Student: The target is the GBS Bsp-like repeat-containing protein of Streptococcus suis: KPTGTITIENRNDAQGTFDVRVTNISSPKDIASVILPTWSQKDDLRWYEATRQSDGSYKLTVNKKDHKYRTGTYTVHLYYKDSNGGLTGAGGTTTHLSEAKPTGTITIENRNDAQGTFDVRVTNVSS

The starting binder is an antibody Fv: VH: EVQLQQSGAELVRPGALVKLSCKASGFTFTDYYMHWVKQRPEQGLEWIGRINPEDGDTIYDPKFQGKASITADTSSNTAYLQLSSLTSEDTAVYYCARGPNYLLPSAMDYWGQGTSVTVSS VL: DIQMTQSPASLSVSVGETVTITCRASENINGLLAWYQQKQGKSPQLLVYALGSLADGVPSRFSGSGSGTQYSLKINSLQSEDFGNYYCQHDWPDEAHTFGGGTKLEIK

Computed backbone of the complex, before any changes:
């Protein structure tokens, strides 16, 4: 039975990202690539190929922009693809990606006390 | 060696209840969903539902809710399908099959030999 | 529930020919489709699973392809042992695993 340890790292709700790292990789078949199907809901499933690192681990950065900008629970599964294209599953995990909190700066401009008017400007808006 | 050994053929009366068994060996039982599939004579395959023996979670096709009940006993590595209020429409071969419960593709990679159920008055 | 529409319902072909069976899902299933073969009097057997992956022991003359809602099973150089019934099925783990209506492949 194949094995691998999936670790979720660097979750960043403001950027809508998280990293997936795979270590302790073992399979009874050859391993040509490491595949990480990842989804929040069925219709945003993506079949990612992880990138091998110098220390022998594999890494992937997931961005919600590729998953219809959804927040909530994300599921990540682990497969090893052999040189013949066959897939062998080795596990899975979940993580949670929250919405970024909105921010903004309110500035009062062009105040005119005689006419009882002023302008409101909102800048540096983020979400 | 992977095996799914299903219980023997059943001849039952309308309105009765039947419980079929599927005994697993040669693999870690709690690593696989156990699926049940119905095939009426000269008809196609109908998925009934599946159980995750790890936590007992079940999912059924809506047309079988109220008809079928799937359970598993991890101490005996056996899955069960109970069919209630039997009618002639329940006459079929019933297959159990396993699919990995830890993988996104949960395709049924090993099937039992099937159990024939005949409902006759 | 996802509906699976399989075609054709039957085919009669000669050994050595190439056969294509199709399956349409009612919504995007993102490559999560399996193909099964059932020979007369036998249990079904898995041929192809997600992303066109062949199950262990399946000859390379079988191939699965497709994306989105459209999927195909192709059999090159048909052999006499290939006759029987073929079924597609979507296999999302937390939903009903609906089968297509099946295709009967008859060998002349």

How does it sit on the target?

Tutor: Every structure and binding outcome here is a computational prediction, and none comes from an assay. Numbering is sequential along each chain rather than by an antibody scheme. Binder residues carry VH or VL, and all others are the target's.

CDR-H3 lies against the target's strands. VH Leu104 nestles among Pro37, Trp39, Leu45 and Trp47, making backbone hydrogen bonds with His77 and Tyr79, while VH Leu103 and VH Pro105 rest against Tyr79. CDR-L1 and CDR-L2 gather around Trp47, VL Tyr49 meets Leu87, and VL Trp92 covers Trp39 and Lys42. Salt bridges join VH Asp31 to Lys1, VL Asp56 to Lys29, and VL Glu95 to Lys42.

Student: Beside that nestled leucine, VH Tyr102 only grazes His77. Tell me if VH Tyr102 to Glu with VH Leu104 to Met compromises binding.

Tutor: Yes, predicted binding is compromised. The variant has no reliable placement, so contacts can't explain why. Flexible methionine may fit the hydrophobic patch less well, but either mutation could be responsible.

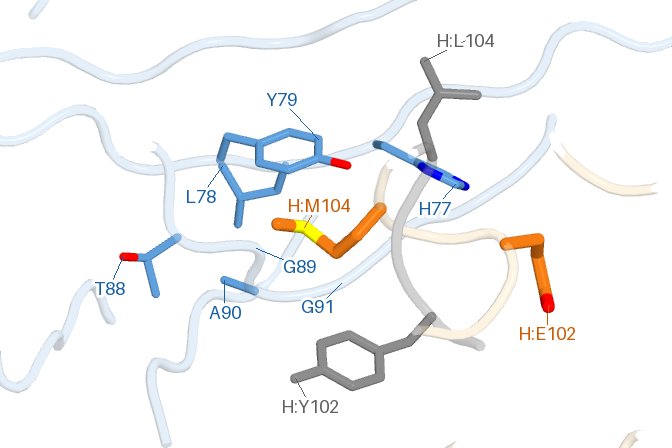
VH Leu104 to Met and VH Tyr102 to Glu, overlaid on the earlier pose near His77 and Tyr79, with old side chains gray, new ones orange and target residues blue. The close-ups each come from a single predicted structure, whose polar contacts are dashed; the text follows the consensus of the predictions, so the two can differ.

Student: VL Leu51, like VH Leu104, leans on Trp47. Tighter or looser binding after VH Leu104 to Ile and VL Leu51 to Asn?

Tutor: Looser, as modelled, and the pose is uncertain. Isoleucine branches closer to the backbone and asparagine is polar, so either might disturb the packing around Trp47.

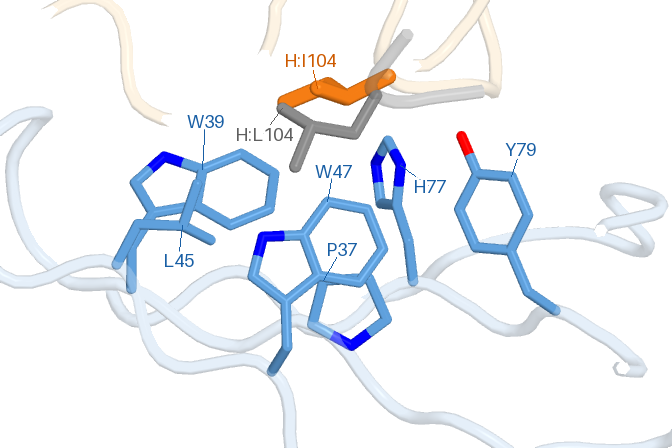
VH Leu104 to Ile among target Pro37, Trp39, Leu45 and Trp47.

Student: VL Ile29 has no lasting target contact. Is binding gained or reduced with VL Ile29 to Phe plus VH Leu104 to Glu at the hydrophobic patch?

Tutor: Greatly reduced in the prediction, with no trustworthy pose. Burying a carboxylate among nonpolar side chains is probably costly, though the phenylalanine could also distort CDR-L1.

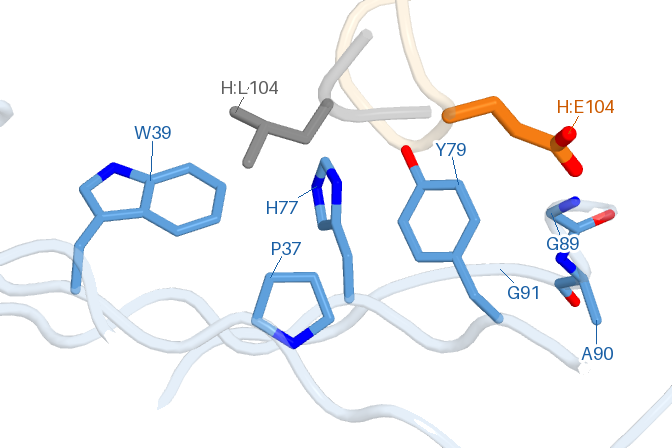
VH Leu104 to Glu, overlaid on the earlier pose near target Pro37, Trp39 and Tyr79.

Student: Take VL Glu27 to Asp, VL Leu51 to Met and VL Glu95 to Gln. The old residues respectively brush Lys42, lean on Trp47, and both pack and pair with Lys42. Does this variant at least match the incumbent, our best so far?

Tutor: No, it is predicted to fall far short. Its placement is unresolved. Glutamine cannot keep the salt bridge to Lys42, a plausible cause that this variant doesn't isolate.

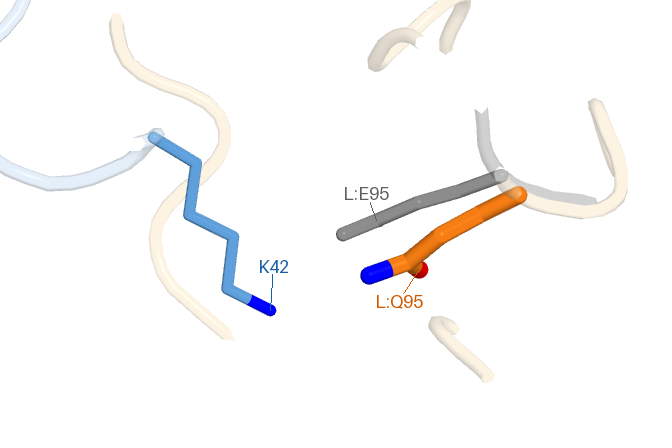
VL Glu95 to Gln beside target Lys42.

Student: VL Asn30 touches Leu45 and makes a backbone hydrogen bond with Trp47. Would ordering VL Asn30 to Lys, with VL Ile29 to Leu at its noncontacting neighbor, give me a better binder?

Tutor: No, expect a much worse one. No dependable pose emerges, but a positive charge near Lys42 might be unwelcome, or the loop's shape might suffer.

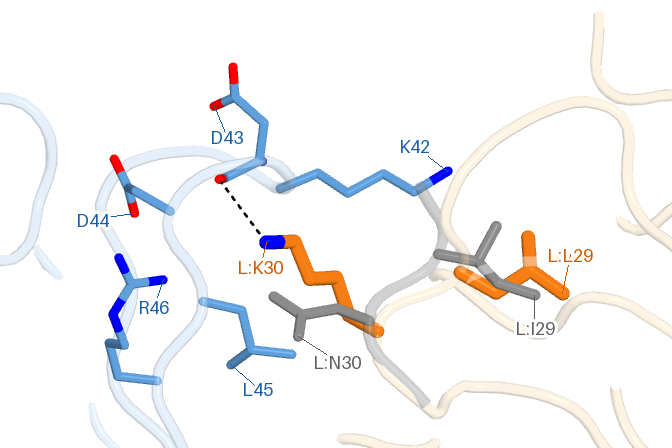
VL Asn30 to Lys and VL Ile29 to Leu near target Lys42, Asp43 and Leu45.

Student: VH Leu103 rests on Tyr79 and Gly89. Does VH Leu103 to Val reduce the hold, when joined by VL Glu27 to Arg beside Lys42 and VL Leu51 to Arg at Trp47?

Tutor: Yes, the computed hold drops sharply, leaving no clear arrangement. Valine may be too short to cover the strand, and the arginines put positive charge by a lysine and a nonpolar surface.

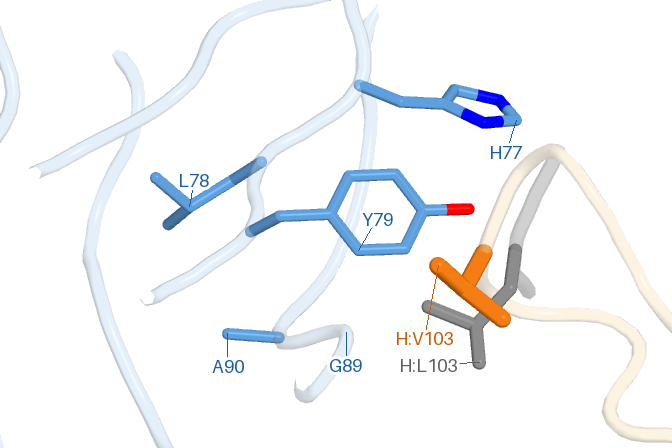
VH Leu103 to Val, overlaid on the earlier pose near target Tyr79 and Gly89.

Student: VH Pro105 lies against Trp47 and Tyr79, while VH Tyr102 skims His77. Tell me if VH Tyr102 to Asp with VH Pro105 to Phe compromises binding.

Tutor: It doesn't; predicted binding strengthens greatly, and this variant replaces the starting design as the incumbent. VH Asp102 still only skims His77, VH Phe105 lies against Tyr79, and VL Ala50 loses its packing with Trp47. Those contacts hardly explain so large a gain. Aromatic pairing or a loop freed of proline might contribute, but neither mutation can take sole credit.

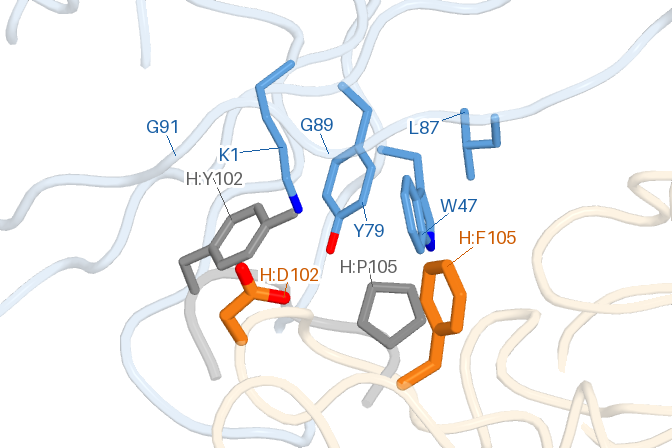
VH Pro105 to Phe and VH Tyr102 to Asp with target Lys1, Trp47, Tyr79 and Leu87.

Student: VL Ala50 now just brushes Leu87, and VH Ala107 and VL Ala96 make no persistent contact. Tighter or looser after VH Ala107 to Pro, VL Ala50 to Pro and VL Ala96 to Val?

Tutor: Tighter, by prediction, so all three carry forward. VL Pro50 reaches Trp47, while the other two stay off the target. VH Leu103 firms up against Gly89, as does the backbone hydrogen bond between VH Leu104 and His77, though VL Glu95 loses its packing against Lys42. The prolines may steady the loops in a useful shape.

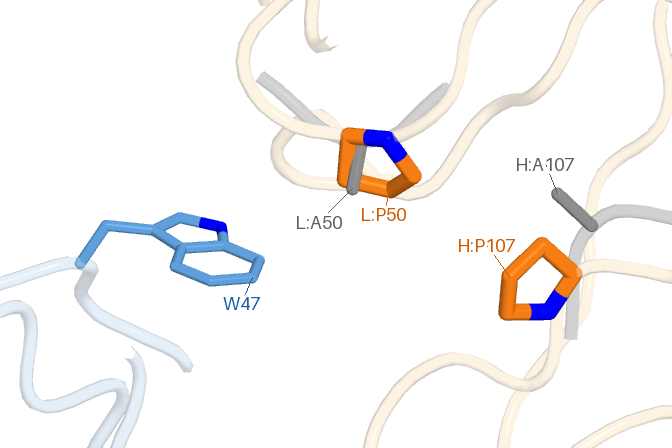
VL Ala50 to Pro and VH Ala107 to Pro with target Trp47.

Student: VL Asn30 now also hydrogen-bonds to the backbone of Lys42. VL Ser53 grazes Gly85, Gly86 and Leu87, and VL Asp56 pairs with Lys29. Is binding gained or reduced with VL Asn30 to Asp, VL Ser53 to Leu and VL Asp56 to Glu?

Tutor: Heavily reduced, as computed, without a settled pose. Aspartate lacks asparagine's side-chain hydrogen-bond donor, which may matter at Lys42, though the other mutations could share the blame.

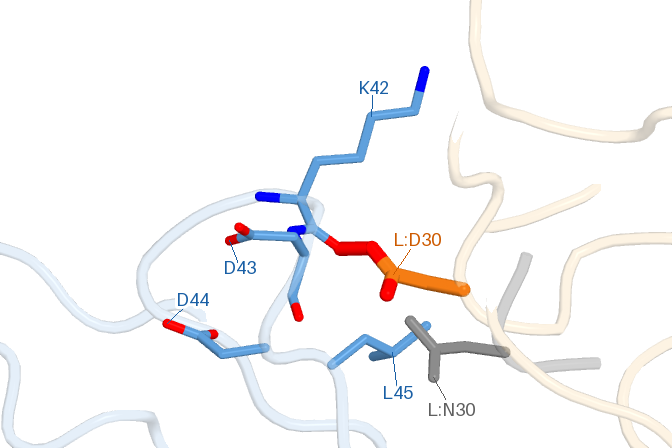
VL Asn30 to Asp beside target Lys42, Asp43, Asp44 and Leu45.

Student: I need something at least as good as the incumbent. Does VL Asn30 to Tyr with VL Pro50 to Ala, changing two partners of Trp47, clear that bar?

Tutor: No, predicted binding falls well short. VL Tyr30 lies along Lys42, Asp43 and Leu45 and keeps the backbone bond with Trp47, but lacks the hydrogen bond to Lys42. VL Ala50 only grazes Trp47 and Leu87. The added bulk apparently cannot make up for the lost bond and proline packing.

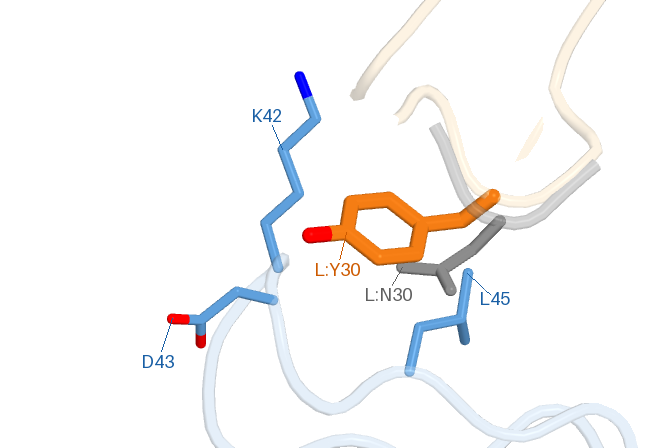
VL Asn30 to Tyr with target Lys42, Asp43 and Leu45.

Student: Would ordering VL Pro50 to Ala with VL Asp56 to Ala, at the contacts with Trp47 and Lys29, give me a better binder?

Tutor: No, a far worse one is predicted. Both contacts go. So do the packing of VH Leu103 on Gly89 and VL Leu32 on Leu45, and the bond between VH Leu104 and His77. VL Trp92 gains packing with Leu45 and VL Glu95 with Lys42, suggesting that the Fv shifts. Both variants reverting VL Pro50 fare badly, but neither changes it alone.

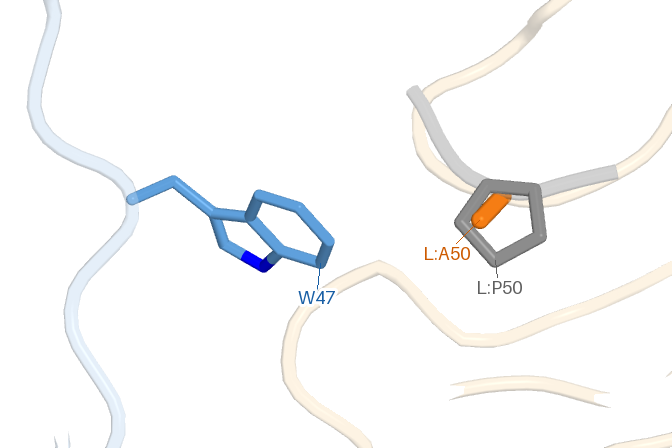
VL Pro50 to Ala beside target Trp47.

Student: In the incumbent, VH Phe105 only lightly touches Tyr79, and VL Leu51 rests on Trp47 and Leu87. Does VH Phe105 to Trp with VL Leu51 to Arg reduce the hold?

Tutor: Yes, the modelled hold is much weaker. VH Trp105 contacts Trp47, Tyr79 and Leu87, and VL Arg51 keeps Trp47. However, VL Asn30 loses its backbone bond with Trp47, VL Leu32 its packing there, and VL Tyr49 its bond to the backbone of Leu87. The larger side chains may displace their neighbors.

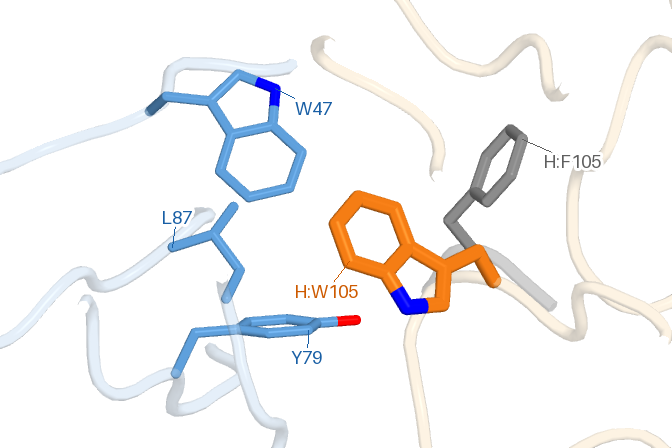
VH Phe105 to Trp among target Trp47, Tyr79 and Leu87.

Student: VL Leu54, like VL Ser53, scarcely reaches Gly85. Tell me if VL Ser53 to Arg with VL Leu54 to Pro compromises binding.

Tutor: Yes, severely, according to the prediction. VL Arg53 settles on Gly85 and VL Trp92 gains Leu45, while VL Pro54 has no stable contact. VL Tyr49 loses its hydrogen bond to Leu87, VL Pro50 its packing with Trp47, and VL Leu51 its packing with Leu87. CDR-L2 is probably reshaped, perhaps by proline's restricted backbone.

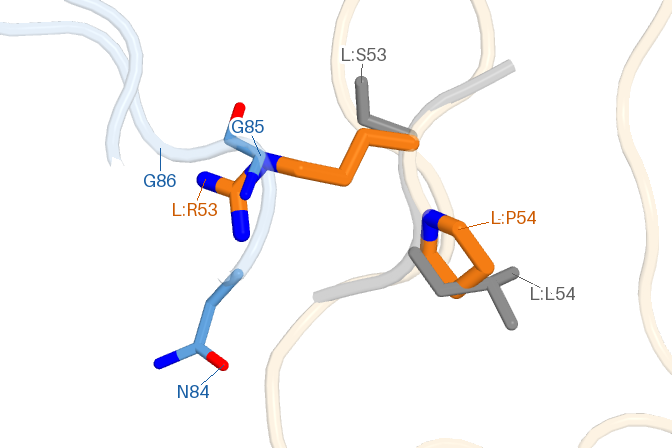
VL Ser53 to Arg and VL Leu54 to Pro near target Asn84, Gly85 and Gly86, with the old binder overlaid on the new pose.

Student: VH Leu103 still rests on Tyr79 and Gly89, and VL Gly31 has no consistent contact. Tighter or looser after VH Leu103 to Met and VL Gly31 to Lys?

Tutor: Tighter, as predicted, and both join the incumbent. VH Met103 keeps those contacts and adds His77 and Gly91, while VL Lys31 brushes Trp47. Glycines leave a strand's surface open, which may suit a long, flexible side chain, although the lysine could contribute too.

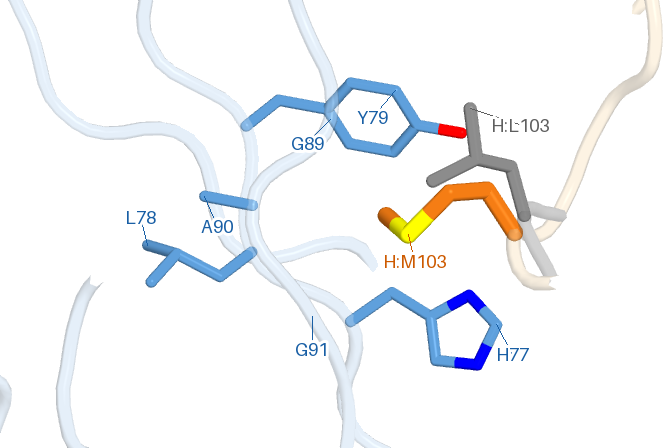
VH Leu103 to Met with target His77, Tyr79, Gly89 and Gly91.

Student: VH Leu104 now packs against His77 as well as its original patch. VL Tyr49 touches and hydrogen-bonds to Leu87, and VL Ser53 skims Gly85 through Leu87. Is binding gained or reduced with VH Leu104 to Lys, VL Tyr49 to Phe and VL Ser53 to Asn?

Tutor: Sharply reduced in the prediction, with no credible placement. Lysine would bring charge into the hydrophobic patch, and phenylalanine lacks tyrosine's hydrogen-bonding hydroxyl. Both are plausible costs.

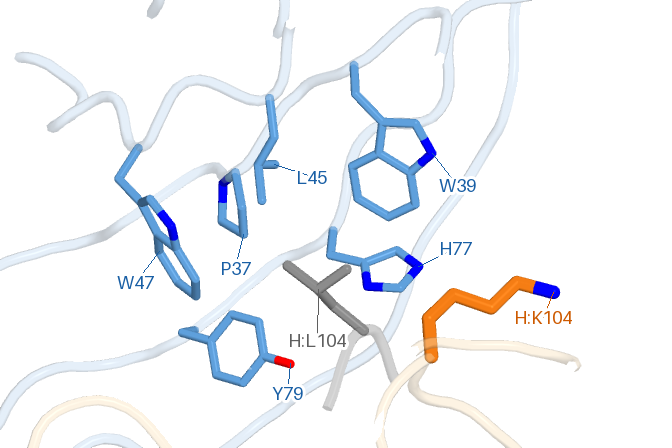
VH Leu104 to Lys among target Pro37, Trp39, Leu45 and Trp47.

Student: Which design is best overall?

Tutor: The incumbent, carrying VH Tyr102 to Asp, VH Leu103 to Met, VH Pro105 to Phe, VH Ala107 to Pro, VL Gly31 to Lys, VL Ala50 to Pro and VL Ala96 to Val. It is predicted to bind far better than the start, through a confidently modelled interface.

Its sequence is: VH: EVQLQQSGAELVRPGALVKLSCKASGFTFTDYYMHWVKQRPEQGLEWIGRINPEDGDTIYDPKFQGKASITADTSSNTAYLQLSSLTSEDTAVYYCARGPNDMLFSPMDYWGQGTSVTVSS VL: DIQMTQSPASLSVSVGETVTITCRASENINKLLAWYQQKQGKSPQLLVYPLGSLADGVPSRFSGSGSGTQYSLKINSLQSEDFGNYYCQHDWPDEVHTFGGGTKLEIK

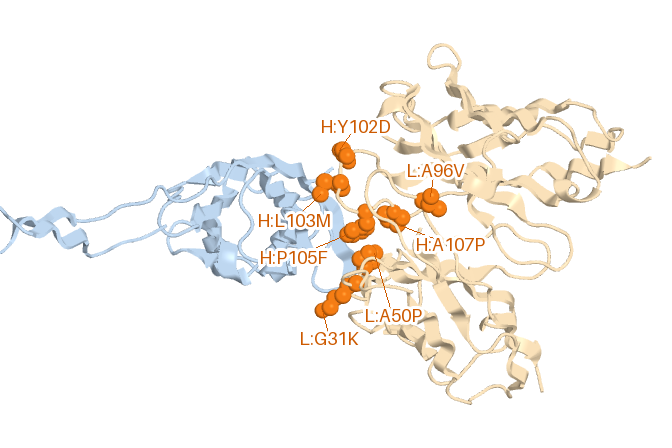
The whole final complex, with the target pale blue, the binder pale orange and side chains that differ from the start as orange spheres.

Student: What does this target want from a binder?

Tutor: The predictions favor a hydrophobic CDR-H3 tip. VH Leu104 sits among Pro37, Trp39, Leu45 and Trp47, with backbone bonds to His77 and Tyr79. Flexible VH Met103 stretches over Gly89 and Gly91, and aromatic VH Phe105 meets Trp47, Tyr79 and Leu87 in the final model. Nonpolar VL Leu32, VL Leu51 and VL Trp92 extend that surface. VL Pro50 seems worth keeping, though it isn't among the final model's main contacts.

Around this core, they favor hydrogen-bonding side chains: VL Asn30 and VL His90 for Lys42, and VL Tyr49 for the backbone of Leu87. Acids face the lysines, with VH Asp102 at Lys1, VL Asp56 at Lys29 and VL Glu95 at Lys42.

They disfavor variants that replace VH Leu104, especially with a charge, or that replace VL Asn30, VL Leu51 or VL Ser53, remove salt bridges, or add bulk at the expense of neighboring hydrogen bonds. Since every variant combines mutations, each preference for a single position remains an inference.